# A nanobody against a DUF971 protein

The target is a DUF971 domain-containing protein from Burkholderiales.

Target sequence: MIEELLIDQQREVLTLRLEDGRRIDLPDAMLRASCKCAFCESGRRKGEPPLVAEGTHIVGWESMGAAIHLKFSDGHARGIYPYPYLLTLAEAQATELPTAP

Starting nanobody, numbered sequentially along the chain: QVQLQESGGGLVQAGSSLRLACAATGSSGIPDSMGWYRQAPGKQRGMVAIITIGGSTIYADSVKGRFTISRDNAKNTVYLQMNSLKPEDTATYYCHARLIRVRGNIIRIRHYWGQGTQVTVSS

Structure prediction before any mutation:
Amino acid sequence: MIEELLIDQQREVLTLRLEDGRRIDLPDAMLRASCKCAFCESGRRKGEPPLVAEGTHIVGWESMGAAIHLKFSDGHARGIYPYPYLLTLAEAQATELPTAP
Amino acid sequence: QVQLQESGGGLVQAGSSLRLACAATGSSGIPDSMGWYRQAPGKQRGMVAIITIGGSTIYADSVKGRFTISRDNAKNTVYLQMNSLKPEDTATYYCHARLIRVRGNIIRIRHYWGQGTQVTVSS
Repeated sequence: MIEELLIDQQREVLTLRLEDGRRIDLPDAMLRASCKCAFCESGRRKGEPPLVAEGTHIVGWESMGAAIHLKFSDGHARGIYPYPYLLTLAEAQATELPTAP
Repeated sequence: QVQLQESGGGLVQAGSSLRLACAATGSSGIPDSMGWYRQAPGKQRGMVAIITIGGSTIYADSVKGRFTISRDNAKNTVYLQMNSLKPEDTATYYCHARLIRVRGNIIRIRHYWGQGTQVTVSS
């Protein structure tokens, strides 16, 4: 389970702290690319996924029970991220990134 | 700190009903959700039912239509009415509470668990 979320504006990441002690950084740009609002999903269906400029970052947020509403520097403010979805993104990121020996 | 005390478990025959209760005490404020999880031997702990502070409910598919979660805000107590019990409902039932606190750019989530109450349903 997630015990803490930190909107780290200096590093442009959302940091998750899990109950097992792991800390996982989700880049703001990756979160923007992963938005599942109706607008972004409609675009994906048309072959037009969100285009995320370098330097896209979180500029606003609101806690919504077991979800967080995120607003991004590109003006996109539709994204609501349930905690289970954040964990799914964290797991997908771990399988894509090489682990240093 | 929130302390959770479950009651109402027991041994019953299939088709029977039980009502679980969980009283929350402590000074940490009102949980944003409370609920019930269960764990049978050799299985992972799974969600049974959740009720939010606003009264919205979520049920596991296996208990929909048979189990009802409710909350008494005056007593800070959550209840699970379990009807038409089946042997597969046999488990330790755990009360759960979630508290969310926001401080600037930090959201802290605290999870509290009861000690569990045994429900055994014989065929």

Every structure and outcome here is computed, and none has been measured in the laboratory.

## The binder's CDR3 and its surroundings

Round 1. The binder's Asn105, in CDR3, rests against target Ile7 and hydrogen bonds to its backbone through both main chain and side chain. What happens on changing asparagine 105 to tyrosine?

Prediction: The variant ranks worse than the starting design, which remains the running best. Tyr105 keeps the main-chain bond, reaches target Trp61 and hydrogen bonds to target Gln9, while binder Gly104 gains a bond to Trp61. These gains apparently fail to repay the loss of the side-chain bond to Ile7 and of binder Ile106's contact with target Leu6.

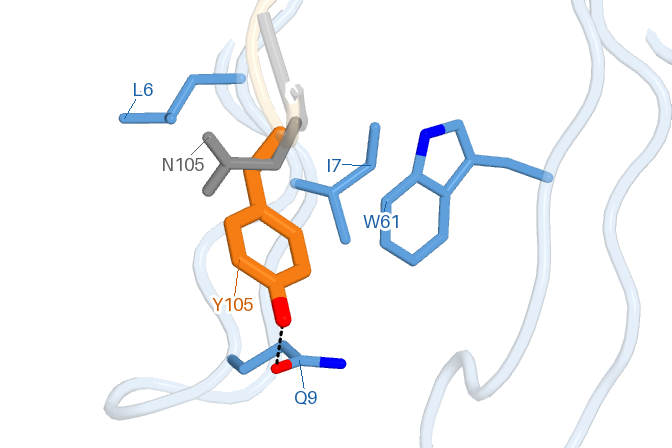
Asparagine 105 to tyrosine, with the old side chain gray, the new one orange, and target Leu6, Ile7, Gln9 and Trp61 blue. Dashes in these pictures mark polar contacts in a single prediction; the text goes by what most predictions agree on, which may be fewer bonds.

Round 2. Binder Ile100 touches target Gly65. Ile107 and Ile109 pair with the target's backbone at Leu5 and Glu3, and their nonpolar neighbors include target Ile68 and Tyr83, respectively. What follows from isoleucine 100 to leucine, isoleucine 107 to arginine and isoleucine 109 to serine?

Prediction: Predicted binding is greatly reduced, and no reliable complex emerges. Putting charged and polar groups on a hydrophobic surface is a plausible cause, though the substitutions cannot be judged separately.

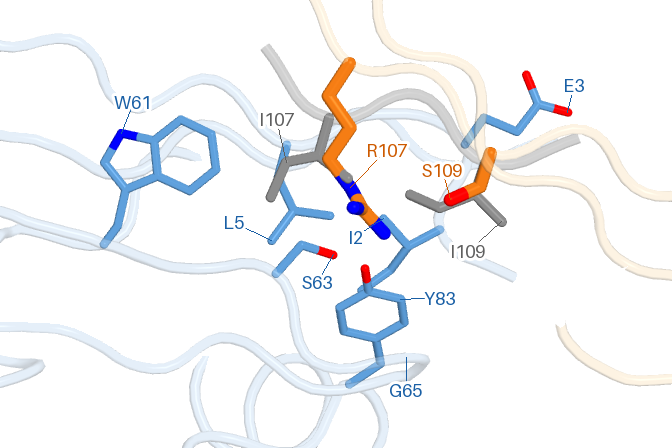
Isoleucine 107 to arginine and isoleucine 109 to serine, overlaid on the earlier pose near target Glu3, Leu5 and Tyr83.

Round 3. Binder Asp32, in CDR1, grazes target Gly65, while Arg98 and Ile100 lie against target Ala66 and Gly65. How does the design fare with aspartate 32 to valine, arginine 98 to lysine and isoleucine 100 to leucine?

Prediction: It scores far below the running best. Two of the substitutions look conservative, yet the binder cannot be placed with confidence, so there are no contacts to explain the drop.

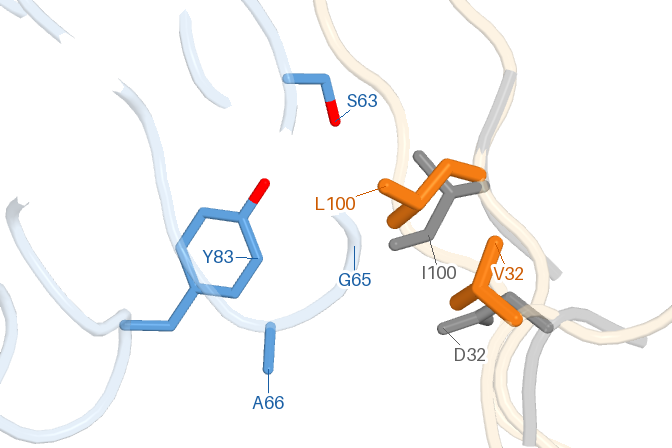
Isoleucine 100 to leucine and aspartate 32 to valine, near target Gly65 and Ala66.

Round 4. Binder Gly104 brushes target Trp61, Ile106 contacts target Glu4 and Leu6, and Ile107 sits on target Leu5 and Ile68. What about glycine 104 to leucine, isoleucine 106 to glutamine and isoleucine 107 to threonine?

Prediction: The predicted effect is strongly negative, leaving the binding geometry uncertain. Lost hydrophobic packing or lost glycine flexibility could each contribute.

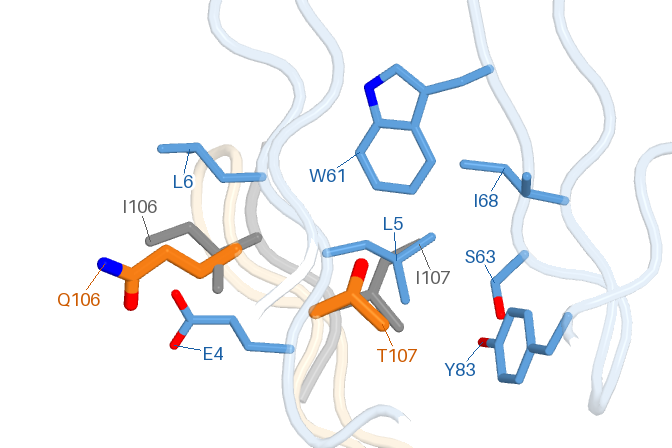
Isoleucine 107 to threonine and isoleucine 106 to glutamine, overlaid on the earlier pose near target Glu4, Leu5, Leu6 and Ile68.

## The target loop at Gly65 and Ala66

Round 5. Binder Ser33, in CDR1, has no consistent contact with the target. Does serine 33 to alanine matter?

Prediction: Predicted binding is improved, and Ala33 joins the running best. It only skims target Gly65 and Ala66, but other contacts rearrange. Binder Arg98 moves from target Ala66 to Tyr83, Ile109 trades target Glu4 for Leu5, Gly104 hydrogen bonds to target Trp61, and Ile106 leaves target Leu6. The benefit may therefore be indirect, with removal of the hydroxyl letting CDR3 settle differently.

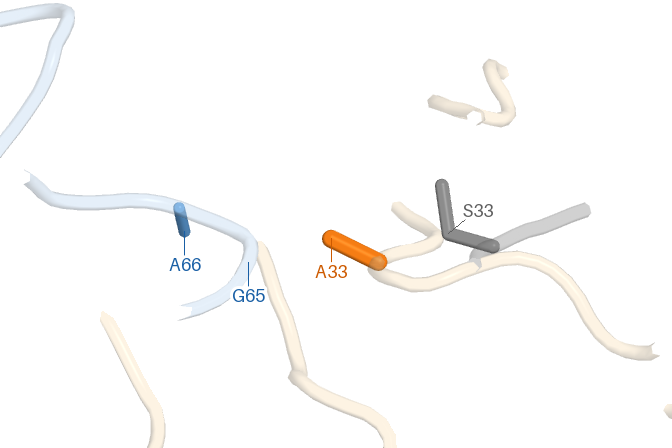
Serine 33 to alanine, beside target Gly65 and Ala66.

Round 6. Binder Ile100 still leans on target Gly65. What does isoleucine 100 to asparagine do?

Prediction: The variant ranks better and becomes the running best. Asn100 hydrogen bonds to the backbone of Gly65, although binder Gly104 loses its bond to target Trp61. Glycine leaves its backbone accessible, which probably suits an amide partner.

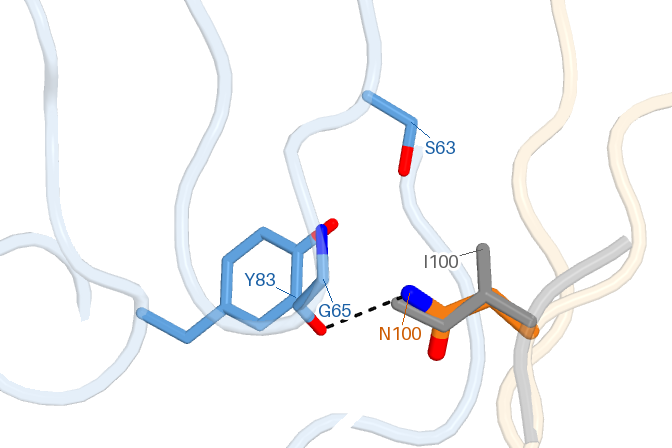
Isoleucine 100 to asparagine, with target Ser63, Gly65 and Tyr83.

Round 7. With binder Asn100 bonded to target Gly65, what comes of asparagine 100 to threonine?

Prediction: Predicted affinity is lower, so Asn100 stays. Thr100 loses the bond and makes only glancing contact with target Ser63. It seems too short to reproduce either asparagine's hydrogen bond or isoleucine's packing.

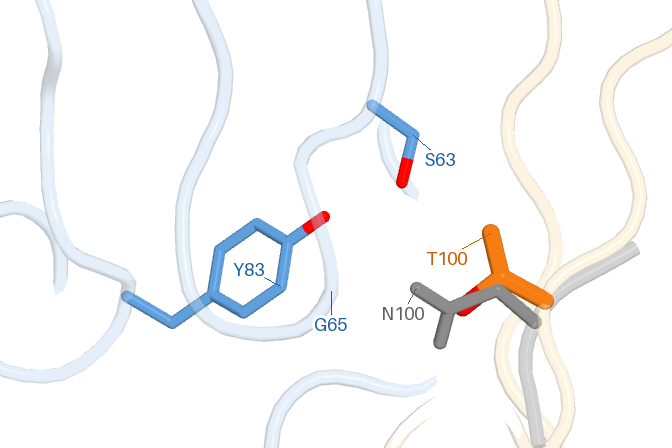
Asparagine 100 to threonine, with target Ser63, Gly65 and Tyr83.

Round 8. Binder Ile30, in CDR1, has no regular target partner, Arg98 lies against target Tyr83, and Asn100 bonds to target Gly65. How do isoleucine 30 to serine, arginine 98 to methionine and asparagine 100 to isoleucine perform together?

Prediction: The combination scores above the running best, and all three are carried forward. Met98 settles against target Ala66, and Ile100 regains its packing with Gly65. Nonpolar contact may be another way to fit this loop, but no single substitution can take the credit. The return to isoleucine could even be a cost that the others outweigh.

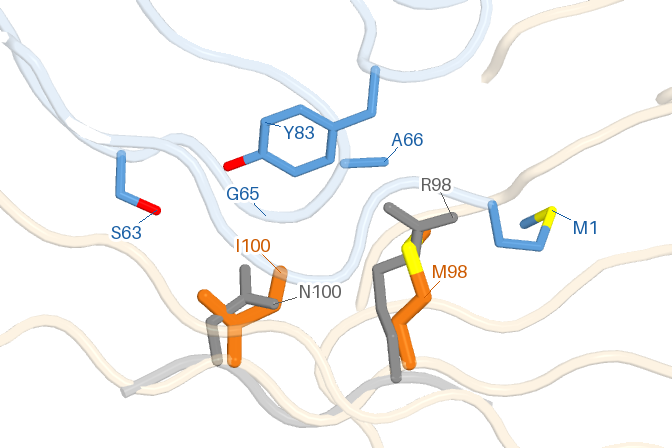
Asparagine 100 to isoleucine and arginine 98 to methionine, near target Gly65, Ala66 and Tyr83.

## The target's N-terminal strand and Trp61

Round 9. Binder Val102 contacts target Trp61, which Gly104 lightly brushes. Ile109 pairs with target Glu3 and nestles against Leu5 and Tyr83. What is the effect of valine 102 to tyrosine, glycine 104 to serine and isoleucine 109 to lysine?

Prediction: The design ranks far worse, with no dependable placement on the target. Lysine's charge may be unwelcome in a nonpolar site, though crowding near Trp61 is also possible.

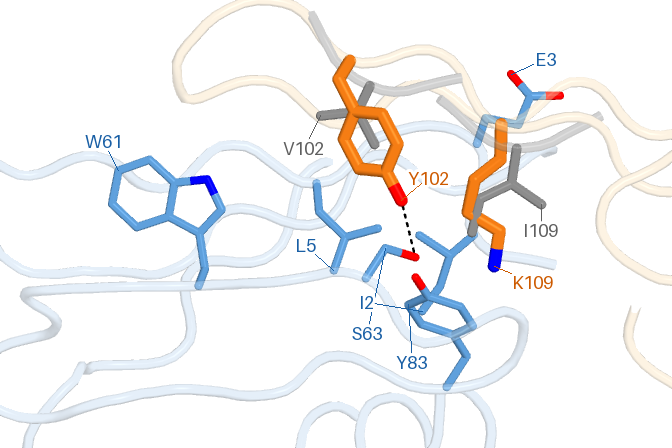
Isoleucine 109 to lysine and valine 102 to tyrosine, near target Glu3, Leu5, Trp61 and Tyr83.

Round 10. Binder Met98 touches target Ala66, Gly104 skims target Trp61, and Asn105 bonds to target Ile7. Where do methionine 98 to glutamine, glycine 104 to arginine and asparagine 105 to histidine lead?

Prediction: Predicted affinity is much lower, and the binder slides. Gln98 bonds to target Ser63, and Arg104 finds no lasting partner. His105 pairs with target Gln9 and bonds to Gln10, while binder Ile107 pairs with target Ile7, so the strand pairing has slipped by two residues. Binder Tyr37 leaves target Met1, and binder Met47 and Ile50 leave target Pro84. The slip probably pulls the nanobody's body away, though which substitution triggers it is unresolved.

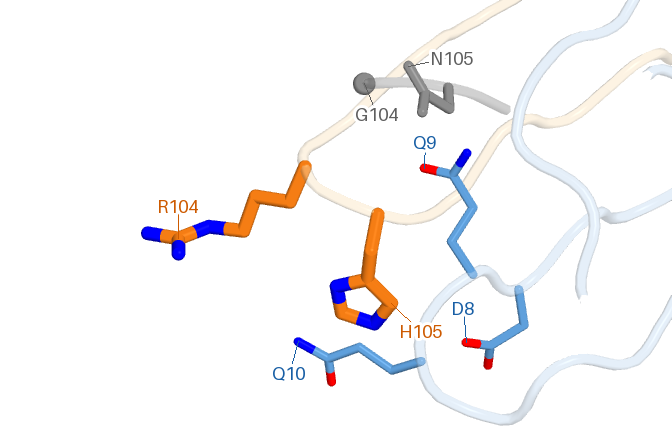
Asparagine 105 to histidine and glycine 104 to arginine, with the old binder overlaid on the new pose near target Asp8, Gln9 and Gln10.

Round 11. Binder Ile107 pairs with the backbone of target Leu5, its side chain lying among target Leu5, Trp61 and Ile68. What results from isoleucine 107 to valine?

Prediction: Predicted binding is essentially unchanged, and the running best keeps Ile107. Valine holds the backbone bond and still meets Leu5 and Trp61. It no longer reaches Ile68, and binder Ile109 loses packing with target Glu3 and Leu5, but a smaller nonpolar side chain appears sufficient.

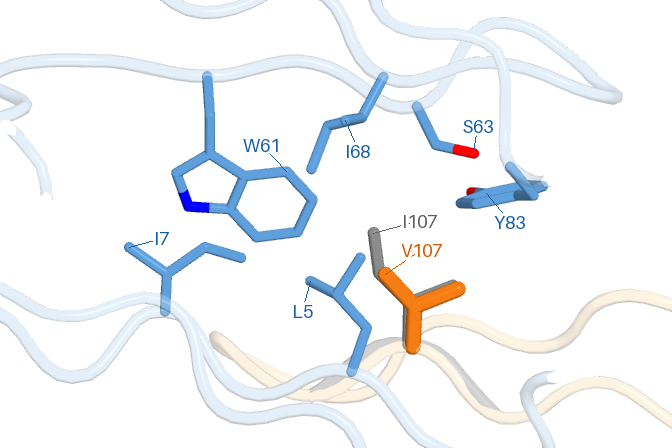
Isoleucine 107 to valine, among target Leu5, Trp61 and Ile68.

Round 12. Binder Arg108 forms a salt bridge with target Glu4. How does arginine 108 to tyrosine compare?

Prediction: It scores far below the running best. The binder adopts a different pose, with Tyr108 against target Leu6. A neutral ring cannot replace the charge pair, which may help hold the strands in alignment.

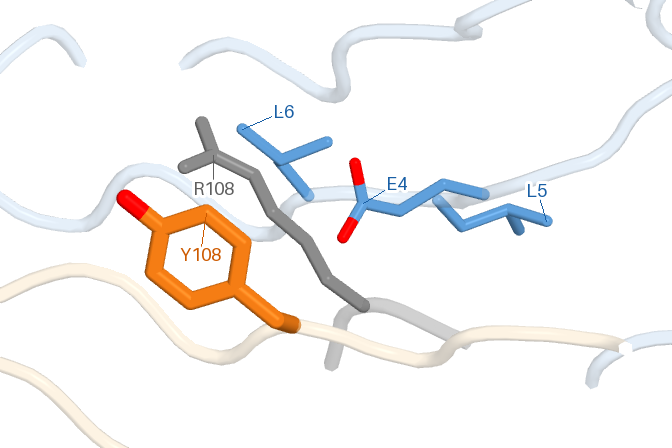
Arginine 108 to tyrosine, with the old binder overlaid on the new pose near target Glu4, Leu5 and Leu6.

Round 13. Consider binder Ile107 again, amid target Leu5, Trp61 and Ile68. What does isoleucine 107 to threonine do on its own?

Prediction: Predicted binding is sharply reduced, and the binder sits differently. Thr107 still touches Trp61 but pairs with target Ile7 in place of Leu5. Threonine has nearly the shape of the tolerated valine, with a hydroxyl replacing a methyl, so polarity is the likely problem. This substitution could also be enough to explain round 4.

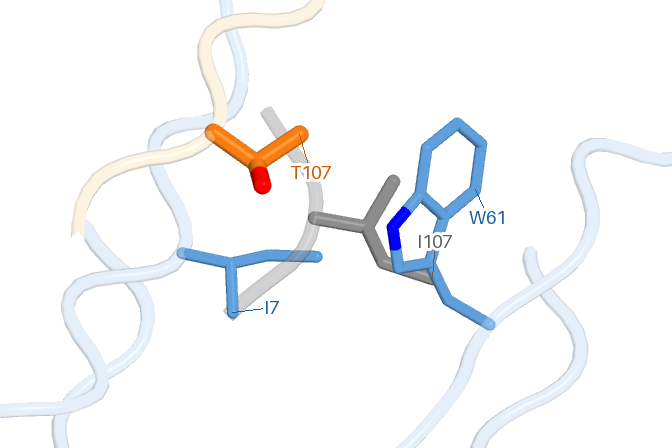
Isoleucine 107 to threonine, with the old binder overlaid on the new pose near target Ile7 and Trp61.

Round 14. Binder Gly104 grazes target Trp61, Asn105 bonds to target Ile7, and Ile107 covers the patch around target Leu5. What happens with glycine 104 to isoleucine, asparagine 105 to arginine and isoleucine 107 to threonine?

Prediction: The variant ranks far worse and yields no trustworthy complex. Thr107 is already damaging alone; its companions do not rescue it, and their own effects remain unknown.

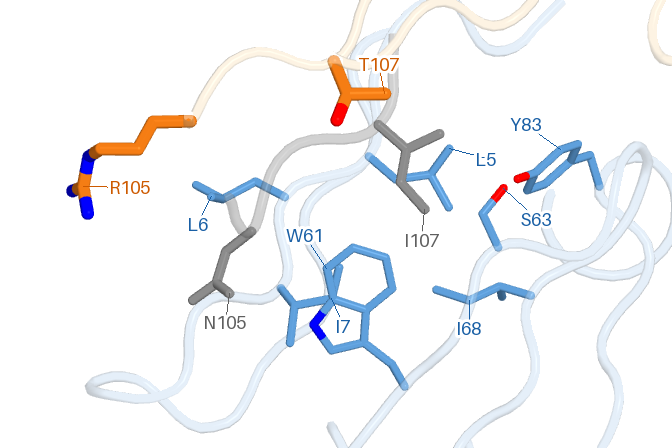
Isoleucine 107 to threonine and asparagine 105 to arginine, overlaid on the earlier pose near target Leu5, Ile7, Trp61 and Ile68.

## The ends and flank of the paired strands

Round 15. Binder His111 rests on target Met1 and hydrogen bonds to the backbone of target Ile2. What comes of histidine 111 to asparagine?

Prediction: The predicted effect is about neutral, and His111 stays. Asn111 preserves both interactions, which probably explains the tolerance. It adds a bond to target Glu19, and binder Ile109 gains contact with Ile2, without evident benefit.

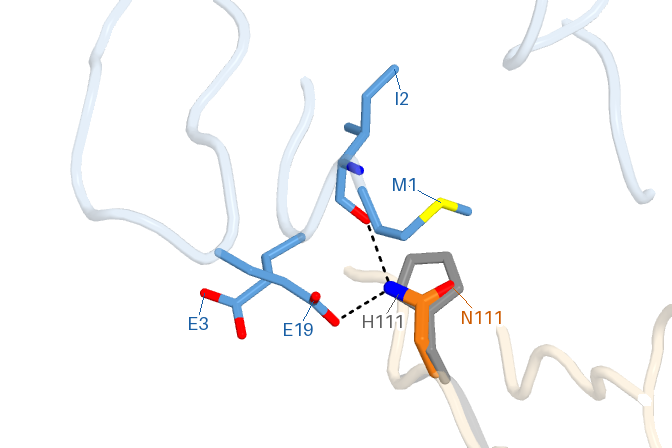
Histidine 111 to asparagine, with target Met1, Ile2, Glu3 and Glu19.

Round 16. Binder Asn105 holds target Ile7 through main chain and side chain alike. How does the design respond to asparagine 105 to proline?

Prediction: Predicted affinity is far lower. Pro105 pairs with target Gln9 and touches Gln10, while binder Ile107 pairs with target Ile7. As in round 10, the binder shifts, and its Tyr37, Met47 and Ile50 lose their contacts at target Met1 and Pro84. Proline lacks both a backbone NH and asparagine's amide, so it probably cannot secure the original alignment.

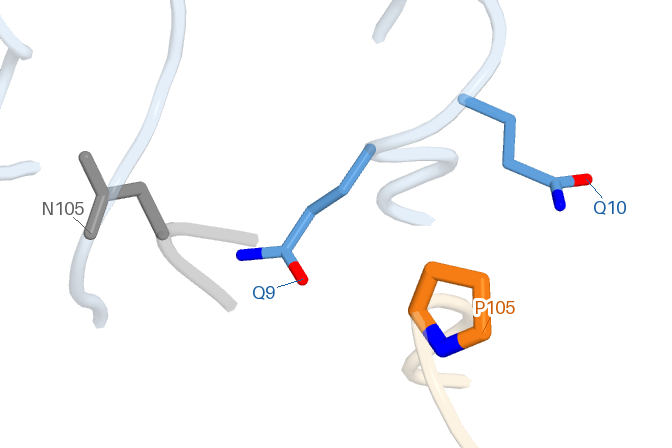
Asparagine 105 to proline, with the old binder overlaid on the new pose near target Gln9 and Gln10.

Round 17. Binder Ile106 lies against target Glu4. What does isoleucine 106 to serine bring?

Prediction: It scores about level with the running best and is not adopted. Ser106 hydrogen bonds to Glu4, and binder Asn105 gains a bond to target Trp61. Binder Arg108 presses against Glu4 but also nears the like charge of target Arg17. Because side chains alternate along a strand, position 106 likely faces away from the hydrophobic patch and can trade packing for a polar bond.

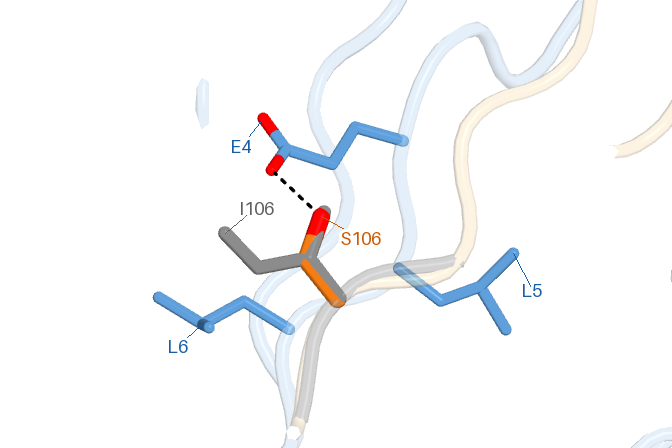
Isoleucine 106 to serine, beside target Glu4, Leu5 and Leu6.

## The whole interface

The best design overall comes from round 8. It carries isoleucine 30 to serine, serine 33 to alanine and arginine 98 to methionine, ranks far better than the start, and has a confidently predicted interface.

Final sequence: QVQLQESGGGLVQAGSSLRLACAATGSSGSPDAMGWYRQAPGKQRGMVAIITIGGSTIYADSVKGRFTISRDNAKNTVYLQMNSLKPEDTATYYCHAMLIRVRGNIIRIRHYWGQGTQVTVSS

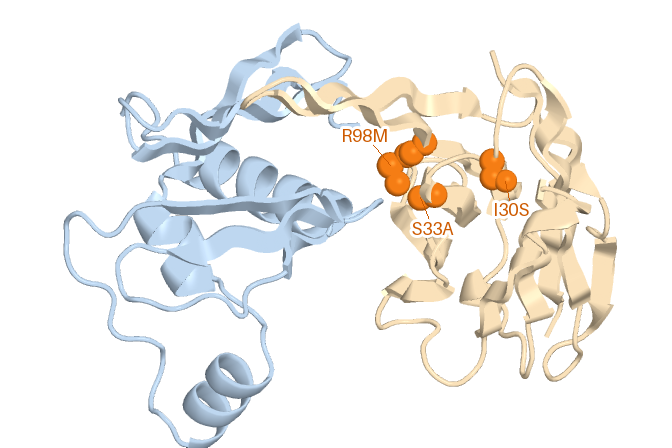
The final complex, with the target pale blue, the binder pale orange, and side chains that differ from the start as orange spheres.

The predictions favor a CDR3 strand whose positions 105, 107 and 109 pair with the backbone of target Ile7, Leu5 and Glu3. They prefer asparagine at 105, isoleucine or valine at 107, and arginine at 108 opposite target Glu4. Isoleucine also seems suited to 109, though it is only replaced alongside other substitutions. Position 106 accepts isoleucine or serine, and 111 accepts histidine or asparagine.

At the target's Gly65 and Ala66 loop, the favored binder has alanine at 33 and, as part of a combination, Met98 with Ile100; asparagine at 100 does well alongside Arg98. Further modelled support comes from binder Tyr37, His96 and Trp113 on target Met1, Met47 and Ile50 on target Pro84, Ile58 on target Pro82, and Val102 on target Trp61.

The predictions disfavor a polar side chain at 107, threonine in place of asparagine at 100, and substitutions that give up Asn105's side-chain bond or Arg108's salt bridge. New contacts do not appear to compensate when the strands slip out of alignment.